Varying a helical minibinder against a DUF1896 protein

The starting design is a 64-residue minibinder that lays two helices against a DUF1896 domain-containing protein from Bacteroidota.

Target sequence: MNKEPKDQCYFRLRLQELLNTSFPEKATDQKFIEQRSARAANAYEGAFLGGNTVEQCNEIANFILFEGLYFSKFDTIFQVVCQEFDTIMADEELRPFALKIFPLCEPVFERYELTDDFAYTTDCDRLYTELSDTITTWIRKNGL

Starting design: MSRAELESRKDRLLEELEDVREQIRAAIAASDEDPEENRETLERLFAERKSIKAELKSIRQALA

Structure prediction before any mutation:
Amino acid sequence: MNKEPKDQCYFRLRLQELLNTSFPEKATDQKFIEQRSARAANAYEGAFLGGNTVEQCNEIANFILFEGLYFSKFDTIFQVVCQEFDTIMADEELRPFALKIFPLCEPVFERYELTDDFAYTTDCDRLYTELSDTITTWIRKNGL
Amino acid sequence: MSRAELESRKDRLLEELEDVREQIRAAIAASDEDPEENRETLERLFAERKSIKAELKSIRQALA
């Protein structure tokens, strides 16, 4: 019996998982999740009917599903927290702290054009320094 | 390779990566016309994208 083409529910769950992990600011945007997962499912189906392997169909669908989601503000903040502030709190507190500080750090990103390739630019290094300075200043004023 | 040469190569690779992304979008949109040739084109483009990303990562490490 042939395997059915993957449906929108499959892509919705995969997108939701990424958003919960790396894009908490988008994780409750149901319109975005619905529209993007529908586009990915349609692309998968078209590729499958065109004779592509499941692996090729997934690659095509993933390109559509995750476009604009290759650079994560939250992951960047979490990286800064883990690399620069790991000695002042327990490992299990690092992610809760990053979630707490995320809204305070988000304005720093507004000065940059955050493309999917942003991590390869020199602006990414400048952003990292600005985030570290922002978090340091906040901790000095407010404590952990 | 000098810092200036690495920065120049990075800029060229970023332009190529943007171009490859656009070609992938176009190939996906055109998939109904010649499925077999389109499949081969997409396979090549995804491989090229992966190679460019790997080189950009290496250049960023060298510039760090």

The binder's Ile24, Ile28, Leu42 and Phe46 cover a hydrophobic patch formed by the target's Ile60, Phe63 and Ile64. Nearby, binder Arg21 and Arg25 form salt bridges with target Asp117 and Glu67, while binder Leu56 rests on target Tyr120. All structures and effects described here are predictions from a model, and none has been checked by experiment. Each mutant is compared with the parent sequence, the best design up to that point.

What does Arg60Lys do? The binder's arginine hydrogen-bonds to the backbone of target Ala119, lies against Cys124 and forms a salt bridge with Asp125.

Result: The calculation strongly disfavors it and finds no reliable placement for the binder. Lysine keeps the charge but offers fewer hydrogen-bonding options, which may matter in this background.

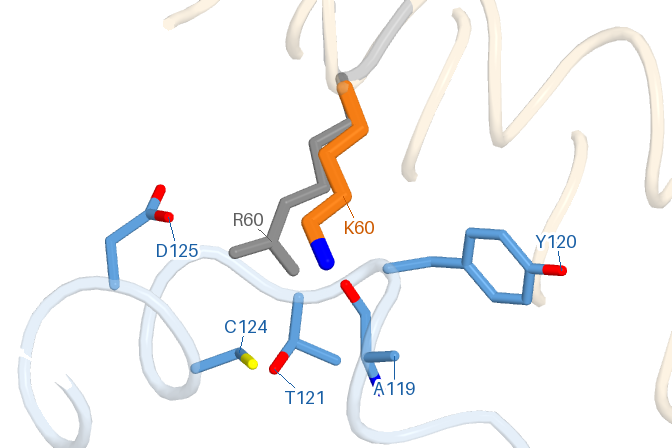
Arg60Lys on the parent's pose near target Ala119, Cys124 and Asp125, with the old side chain gray, the new one orange and target residues blue. Here and below, any dashes link polar atoms that lie close in one sampled model; the text goes by what most predictions agree on, which may be fewer bonds.

What if Arg60Lys comes with Thr41Ala? Binder Thr41, in the second helix, has no lasting contact with the target.

Result: The pair is favored and becomes the parent sequence. Lys60 keeps only the bond to target Ala119, and binder Arg39 loses its backbone hydrogen bond to target Gly50. Thr41Ala alone separates this mutant from the previous one, yet the contacts do not explain its effect. Alanine's preference for helices is one possibility.

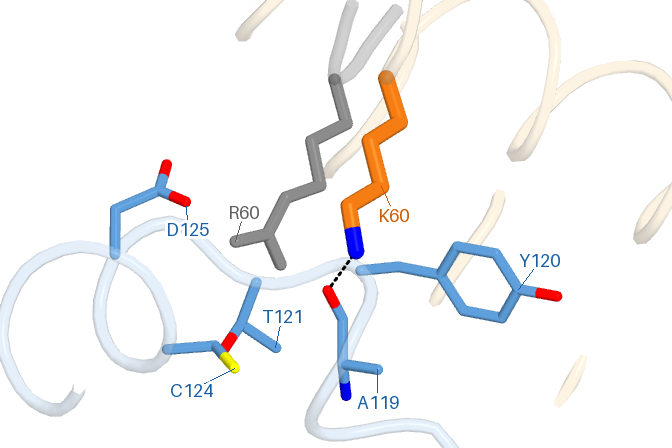
Arg60Lys beside target Ala119, Cys124 and Asp125.

How do Arg21Thr, Ile28Arg and Glu43Asp fare together? Binder Arg21 pairs with target Asp117, Ile28 sits on the hydrophobic patch, and Glu43 grazes target Gln56.

Result: They are heavily disfavored, and the binder has no dependable pose. Burying a charge at position 28 is a likely cause, though the mutations cannot be separated.

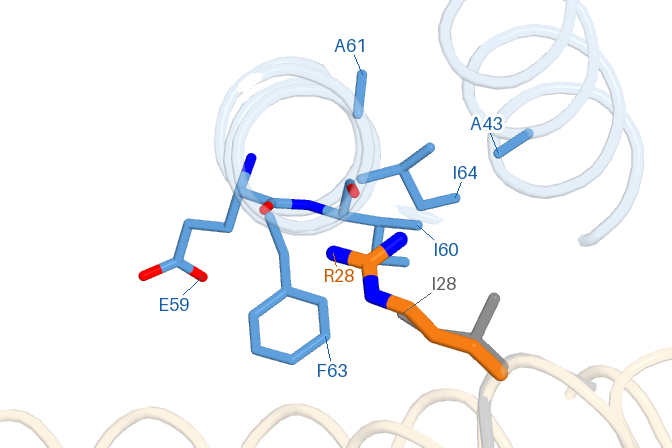
Ile28Arg on the parent's pose, facing target Ile60, Phe63 and Ile64.

What about Lys10Arg, Ile28Tyr and Leu42Phe? Binder Lys10 hydrogen-bonds to target Thr122, while Leu42 joins Ile28 against target Ile60.

Result: This mutant is also strongly disfavored, with its placement unresolved. Two bulky aromatic rings may crowd a surface that accommodates smaller aliphatic side chains.

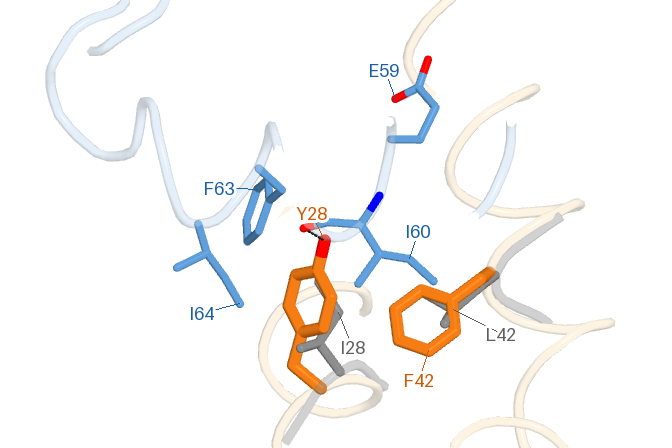
Ile28Tyr and Leu42Phe near target Ile60, Phe63 and Ile64.

What happens with the charge reversal Arg21Asp? In the parent sequence, this first-helix arginine forms a salt bridge with target Asp117.

Result: The calculation favors it, and it is carried forward. Asp21 lies against target Phe63 but also near the like-charged Asp117, and binder Arg49 loses its hydrogen bond to target Tyr70. The shorter side chain may fit better beside the ring, but these contacts do not readily explain the gain.

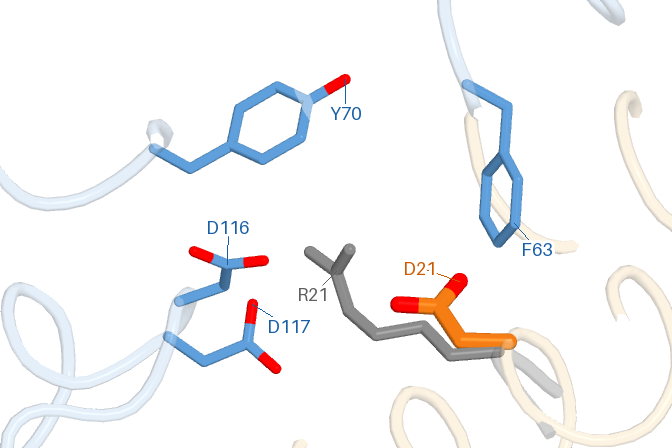
Arg21Asp among target Phe63, Tyr70 and Asp117.

What is the effect of Glu7Met, Leu56Phe and Lys60His? Binder Leu56 rests on target Tyr120, while Glu7 and Lys60 now brush target Thr122 and Ala119, respectively.

Result: The combination is disfavored by a wide margin. The new residues keep much the same contacts, with His60 also skimming Tyr120, but binder Lys10 loses its hydrogen bond to Thr122. That loss may contribute, although no single mutation can be blamed.

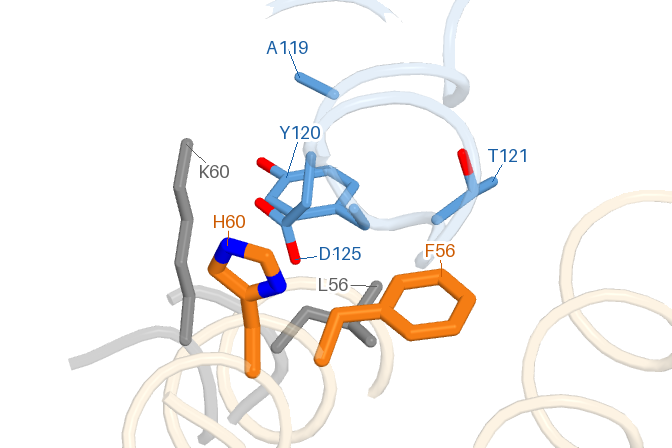
Lys60His and Leu56Phe near target Ala119, Tyr120 and Asp125.

How does the binder respond to Glu7Asp, Leu17Ala and Asn38Ser? Its Glu7 lightly touches target Thr122, Leu17 leans on target Asp117, and Asn38 has no regular partner on the target.

Result: This trio is favored and joins the parent sequence. Asp7 and Ser38 make no steady contact, Ala17 only grazes Asp117, and binder Lys53 gains a salt bridge to that aspartate. Trimming the leucine may give the lysine room, but no mutant tests that alone.

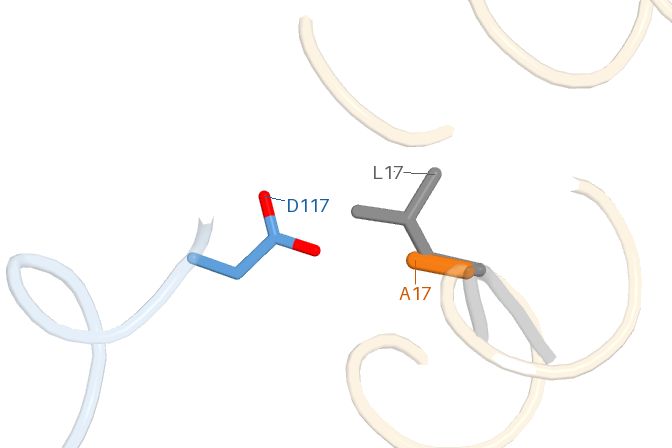
Leu17Ala next to target Asp117.

Does Lys53Arg make a difference? It exchanges the binder lysine paired with target Asp117 for another positive residue.

Result: It is neither favored nor disfavored, so the parent sequence stays. Arg53 keeps the salt bridge, and binder Lys60 gains a hydrogen bond to the backbone of target Ala119. Either basic side chain seems to serve.

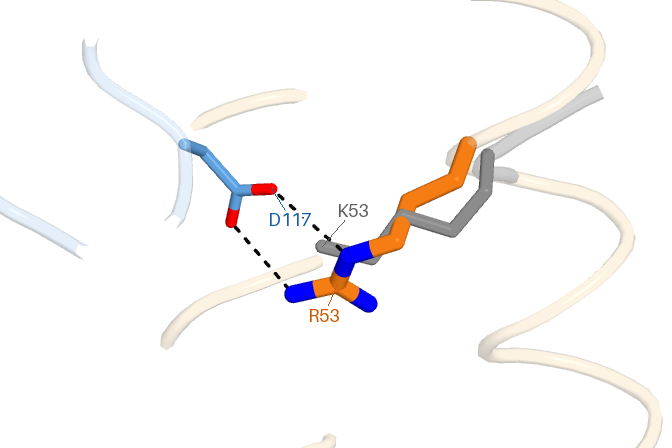
Lys53Arg next to target Asp117.

And what of Lys53Leu? Here the same salt-bridging lysine becomes hydrophobic.

Result: The calculation disfavors leucine. It makes only glancing contact with target Asp117 and Tyr120, and binder Ile28 slips off target Phe63, although Lys60 again gains its bond to target Ala119. Together with the arginine mutant, this suggests that positive charge is what counts at position 53.

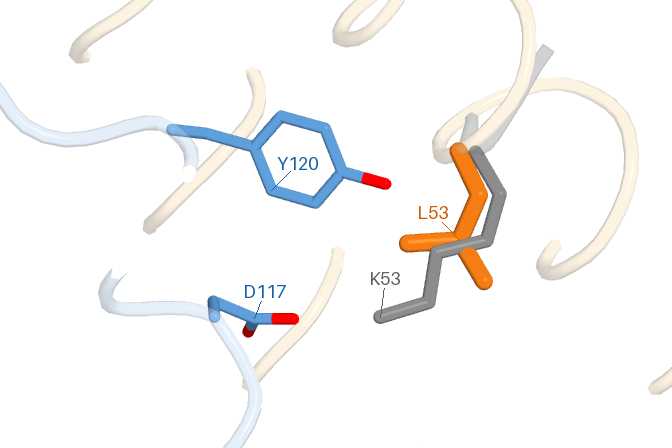
Lys53Leu near target Asp117 and Tyr120.

What comes of Leu14Ile, Ile28Tyr and Glu43Leu? Binder Leu14 skims target Asp117, Tyr120 and Thr121, Ile28 covers the hydrophobic patch, and Glu43 just reaches target Gln56.

Result: The mutant is sharply disfavored, and no trustworthy pose emerges. Every mutant replacing Ile28 has ended this way, which suggests a need for a compact hydrophobic residue, though other mutations were always present.

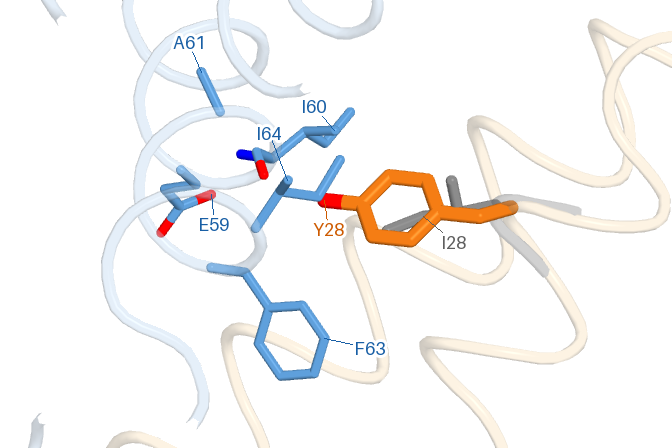
Ile28Tyr on the parent's pose, beside target Ile60, Phe63 and Ile64.

How do Leu14Phe, Phe46His and Leu56Phe play out? Binder Phe46 presses against target Glu59, Ile60 and Phe63, while Leu14 grazes target Tyr120 and Leu56 rests on it.

Result: The calculation strongly disfavors them. The binder adopts another pose, with Phe14 on target Tyr44 and Phe48, Phe56 on target Glu45, Phe48 and Leu49, and His46 without a steady partner. A polar ring at 46 may undermine the original site while the added phenylalanines suit another.

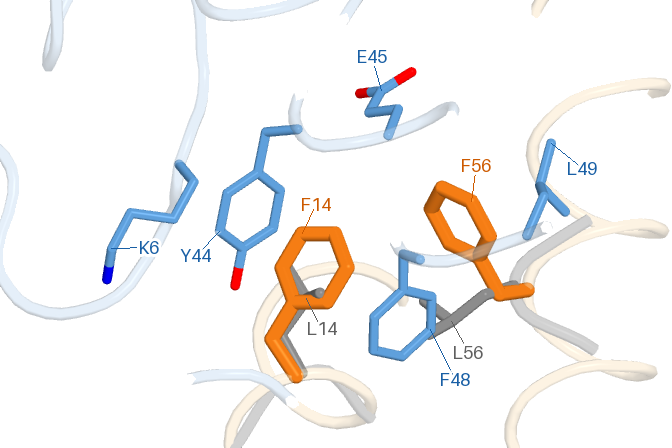
Leu14Phe and Leu56Phe near target Tyr44, Phe48 and Leu49, with the parent overlaid on the mutant's pose.

What about Phe46Val with Lys57Arg? Binder Phe46 spans target Glu59, Ile60 and Phe63, and Lys57 lightly touches target Tyr120.

Result: The pair is heavily disfavored. Val46 reaches only Glu59, and binder Ile28 loses target Phe63. Arg57 settles onto Tyr120, and binder Leu14, Arg39 and Lys50 gain contacts with target Asp117, Gly51 and Glu55. These apparently cannot make up for the thinner cover over the hydrophobic patch.

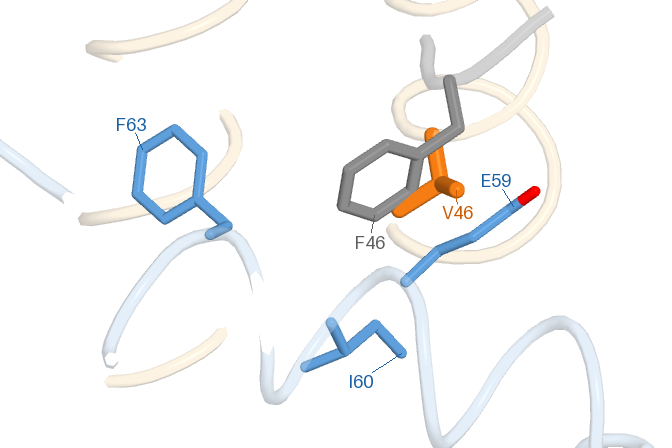
Phe46Val facing target Glu59, Ile60 and Phe63.

What follows from Leu14Ile, Arg39Val and Lys60Arg? Binder Leu14 sits loosely by target Asp117, Arg39 lies against target Asn52, and Lys60 now leans on target Tyr120.

Result: This mutant is disfavored by a large margin. Ile14 sits more snugly on Asp117, Val39 keeps Asn52, and Arg60 adds a salt bridge to target Asp125. Binder Lys10 also bonds to the backbone of Tyr120, and Asp21 is no longer close to Asp117. These changes look helpful and leave the outcome unexplained.

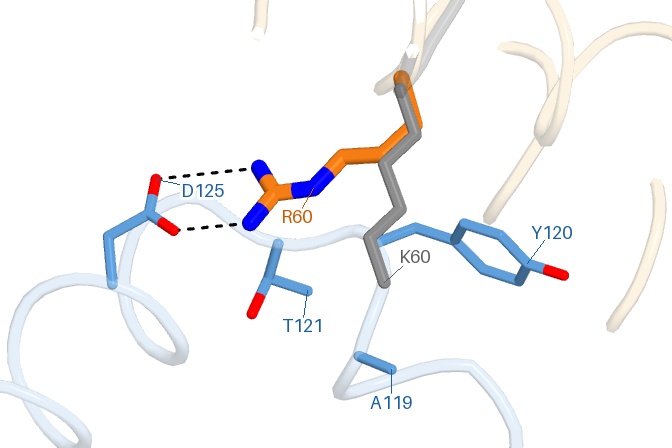
Lys60Arg near target Tyr120 and Asp125.

What does Lys10Arg do by itself? The binder's lysine donates a hydrogen bond to target Thr122.

Result: The calculation shows no clear preference, and the parent sequence is kept. Arg10 only brushes target Tyr120 and Thr122, binder Ile28 loses target Phe63, and binder Lys60 gains a bond to the backbone of target Ala119. The Thr122 bond seems dispensable, or its loss is offset.

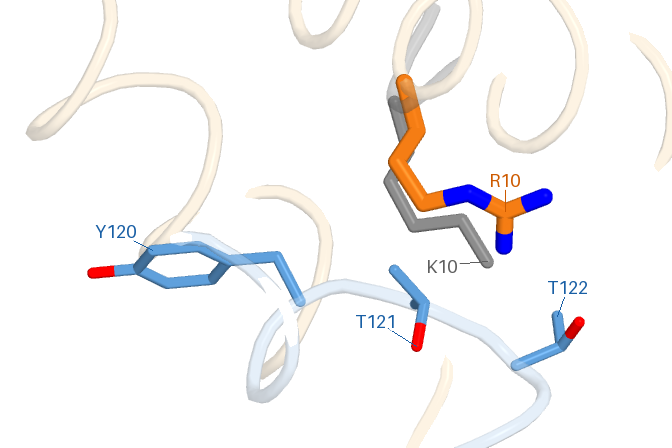
Lys10Arg beside target Tyr120, Thr121 and Thr122.

How do Glu18Leu, Ile24Val and Lys53Arg combine? Binder Glu18 has no consistent target contact, Ile24 lies on target Phe63, and Lys53 pairs with target Asp117.

Result: They are strongly disfavored. The binder sits differently, with Val24 against target Asp7, and Leu18 and Arg53 just reaching target Lys6 and Glu45. Since Lys53Arg was neutral alone, suspicion falls on the smaller side chain at 24 or the new hydrophobic one at 18.

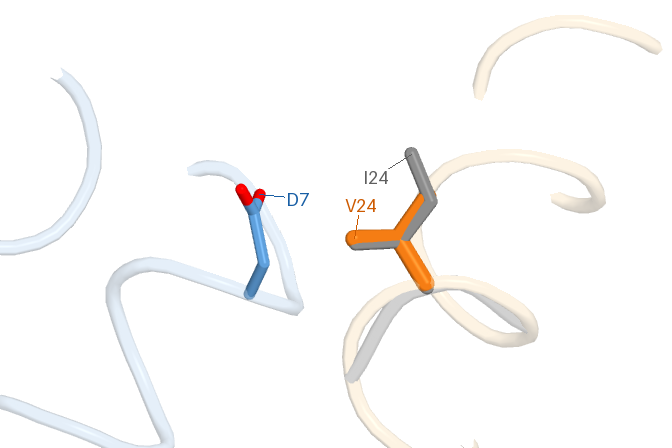
Ile24Val near target Asp7, with the parent overlaid on the mutant's pose.

What happens when Arg25Tyr accompanies Phe46Val? Both original binder residues lie against target Phe63, and Arg25 also forms a salt bridge with target Glu67.

Result: The calculation heavily disfavors this mutant. Tyr25 contacts Phe63, Ile64 and Glu67 on the target but cannot form the salt bridge. Val46 again reaches only target Glu59, and Ile28 loses Phe63, while binder Leu14, Arg39 and Glu43 gain peripheral contacts. Both valine mutants point to the missing ring, though neither isolates it.

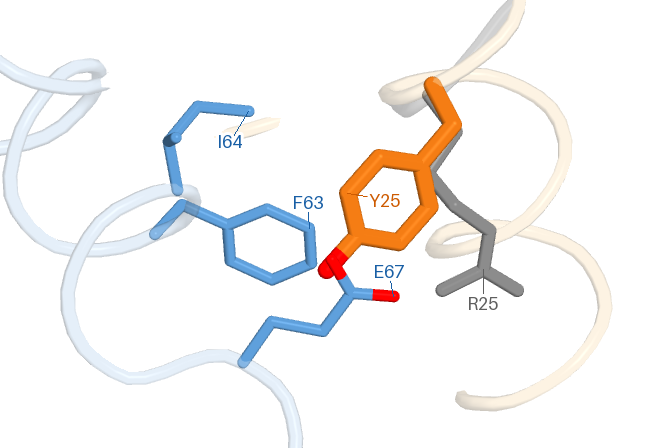
Arg25Tyr beside target Phe63, Ile64 and Glu67.

The best design overall carries Glu7Asp, Leu17Ala, Arg21Asp, Asn38Ser, Thr41Ala and Arg60Lys. The calculation strongly favors it over the start and predicts its interface with confidence.

Final design: MSRAELDSRKDRLLEEAEDVDEQIRAAIAASDEDPEESREALERLFAERKSIKAELKSIKQALA

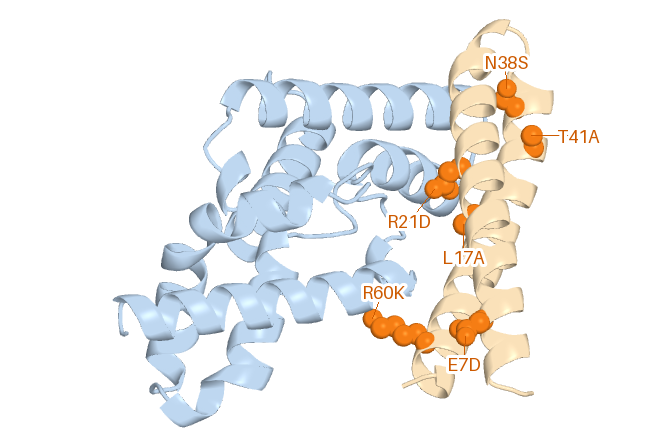
The whole final complex, with the target pale blue, the binder pale orange and side chains that differ from the start as orange spheres.

For this target, the predictions favor close hydrophobic cover over Ile60, Phe63 and Ile64, supplied by aliphatic residues at binder positions 24, 28 and 42 and a phenylalanine at 46. Binder Leu56 and Lys60 form a second contact area on target Tyr120.

Around that core, the favored design meets target Glu67, Glu59 and Asp117 with binder Arg25, Lys50 and Lys53. The evidence is clearest at 53, where lysine and arginine do about equally well and leucine does worse. Short side chains appear to suit positions 17 and 21, and the preference for Asp21 shows that charge matching is not the whole story.

The mutations to avoid, judging from mutants that each carried several, are charged or bulky residues at 28, small or polar ones at 46, and possibly a smaller residue at 24 or phenylalanine at 42 or 56. In these predictions, extra contacts around the edge do not compensate for a disturbed hydrophobic core.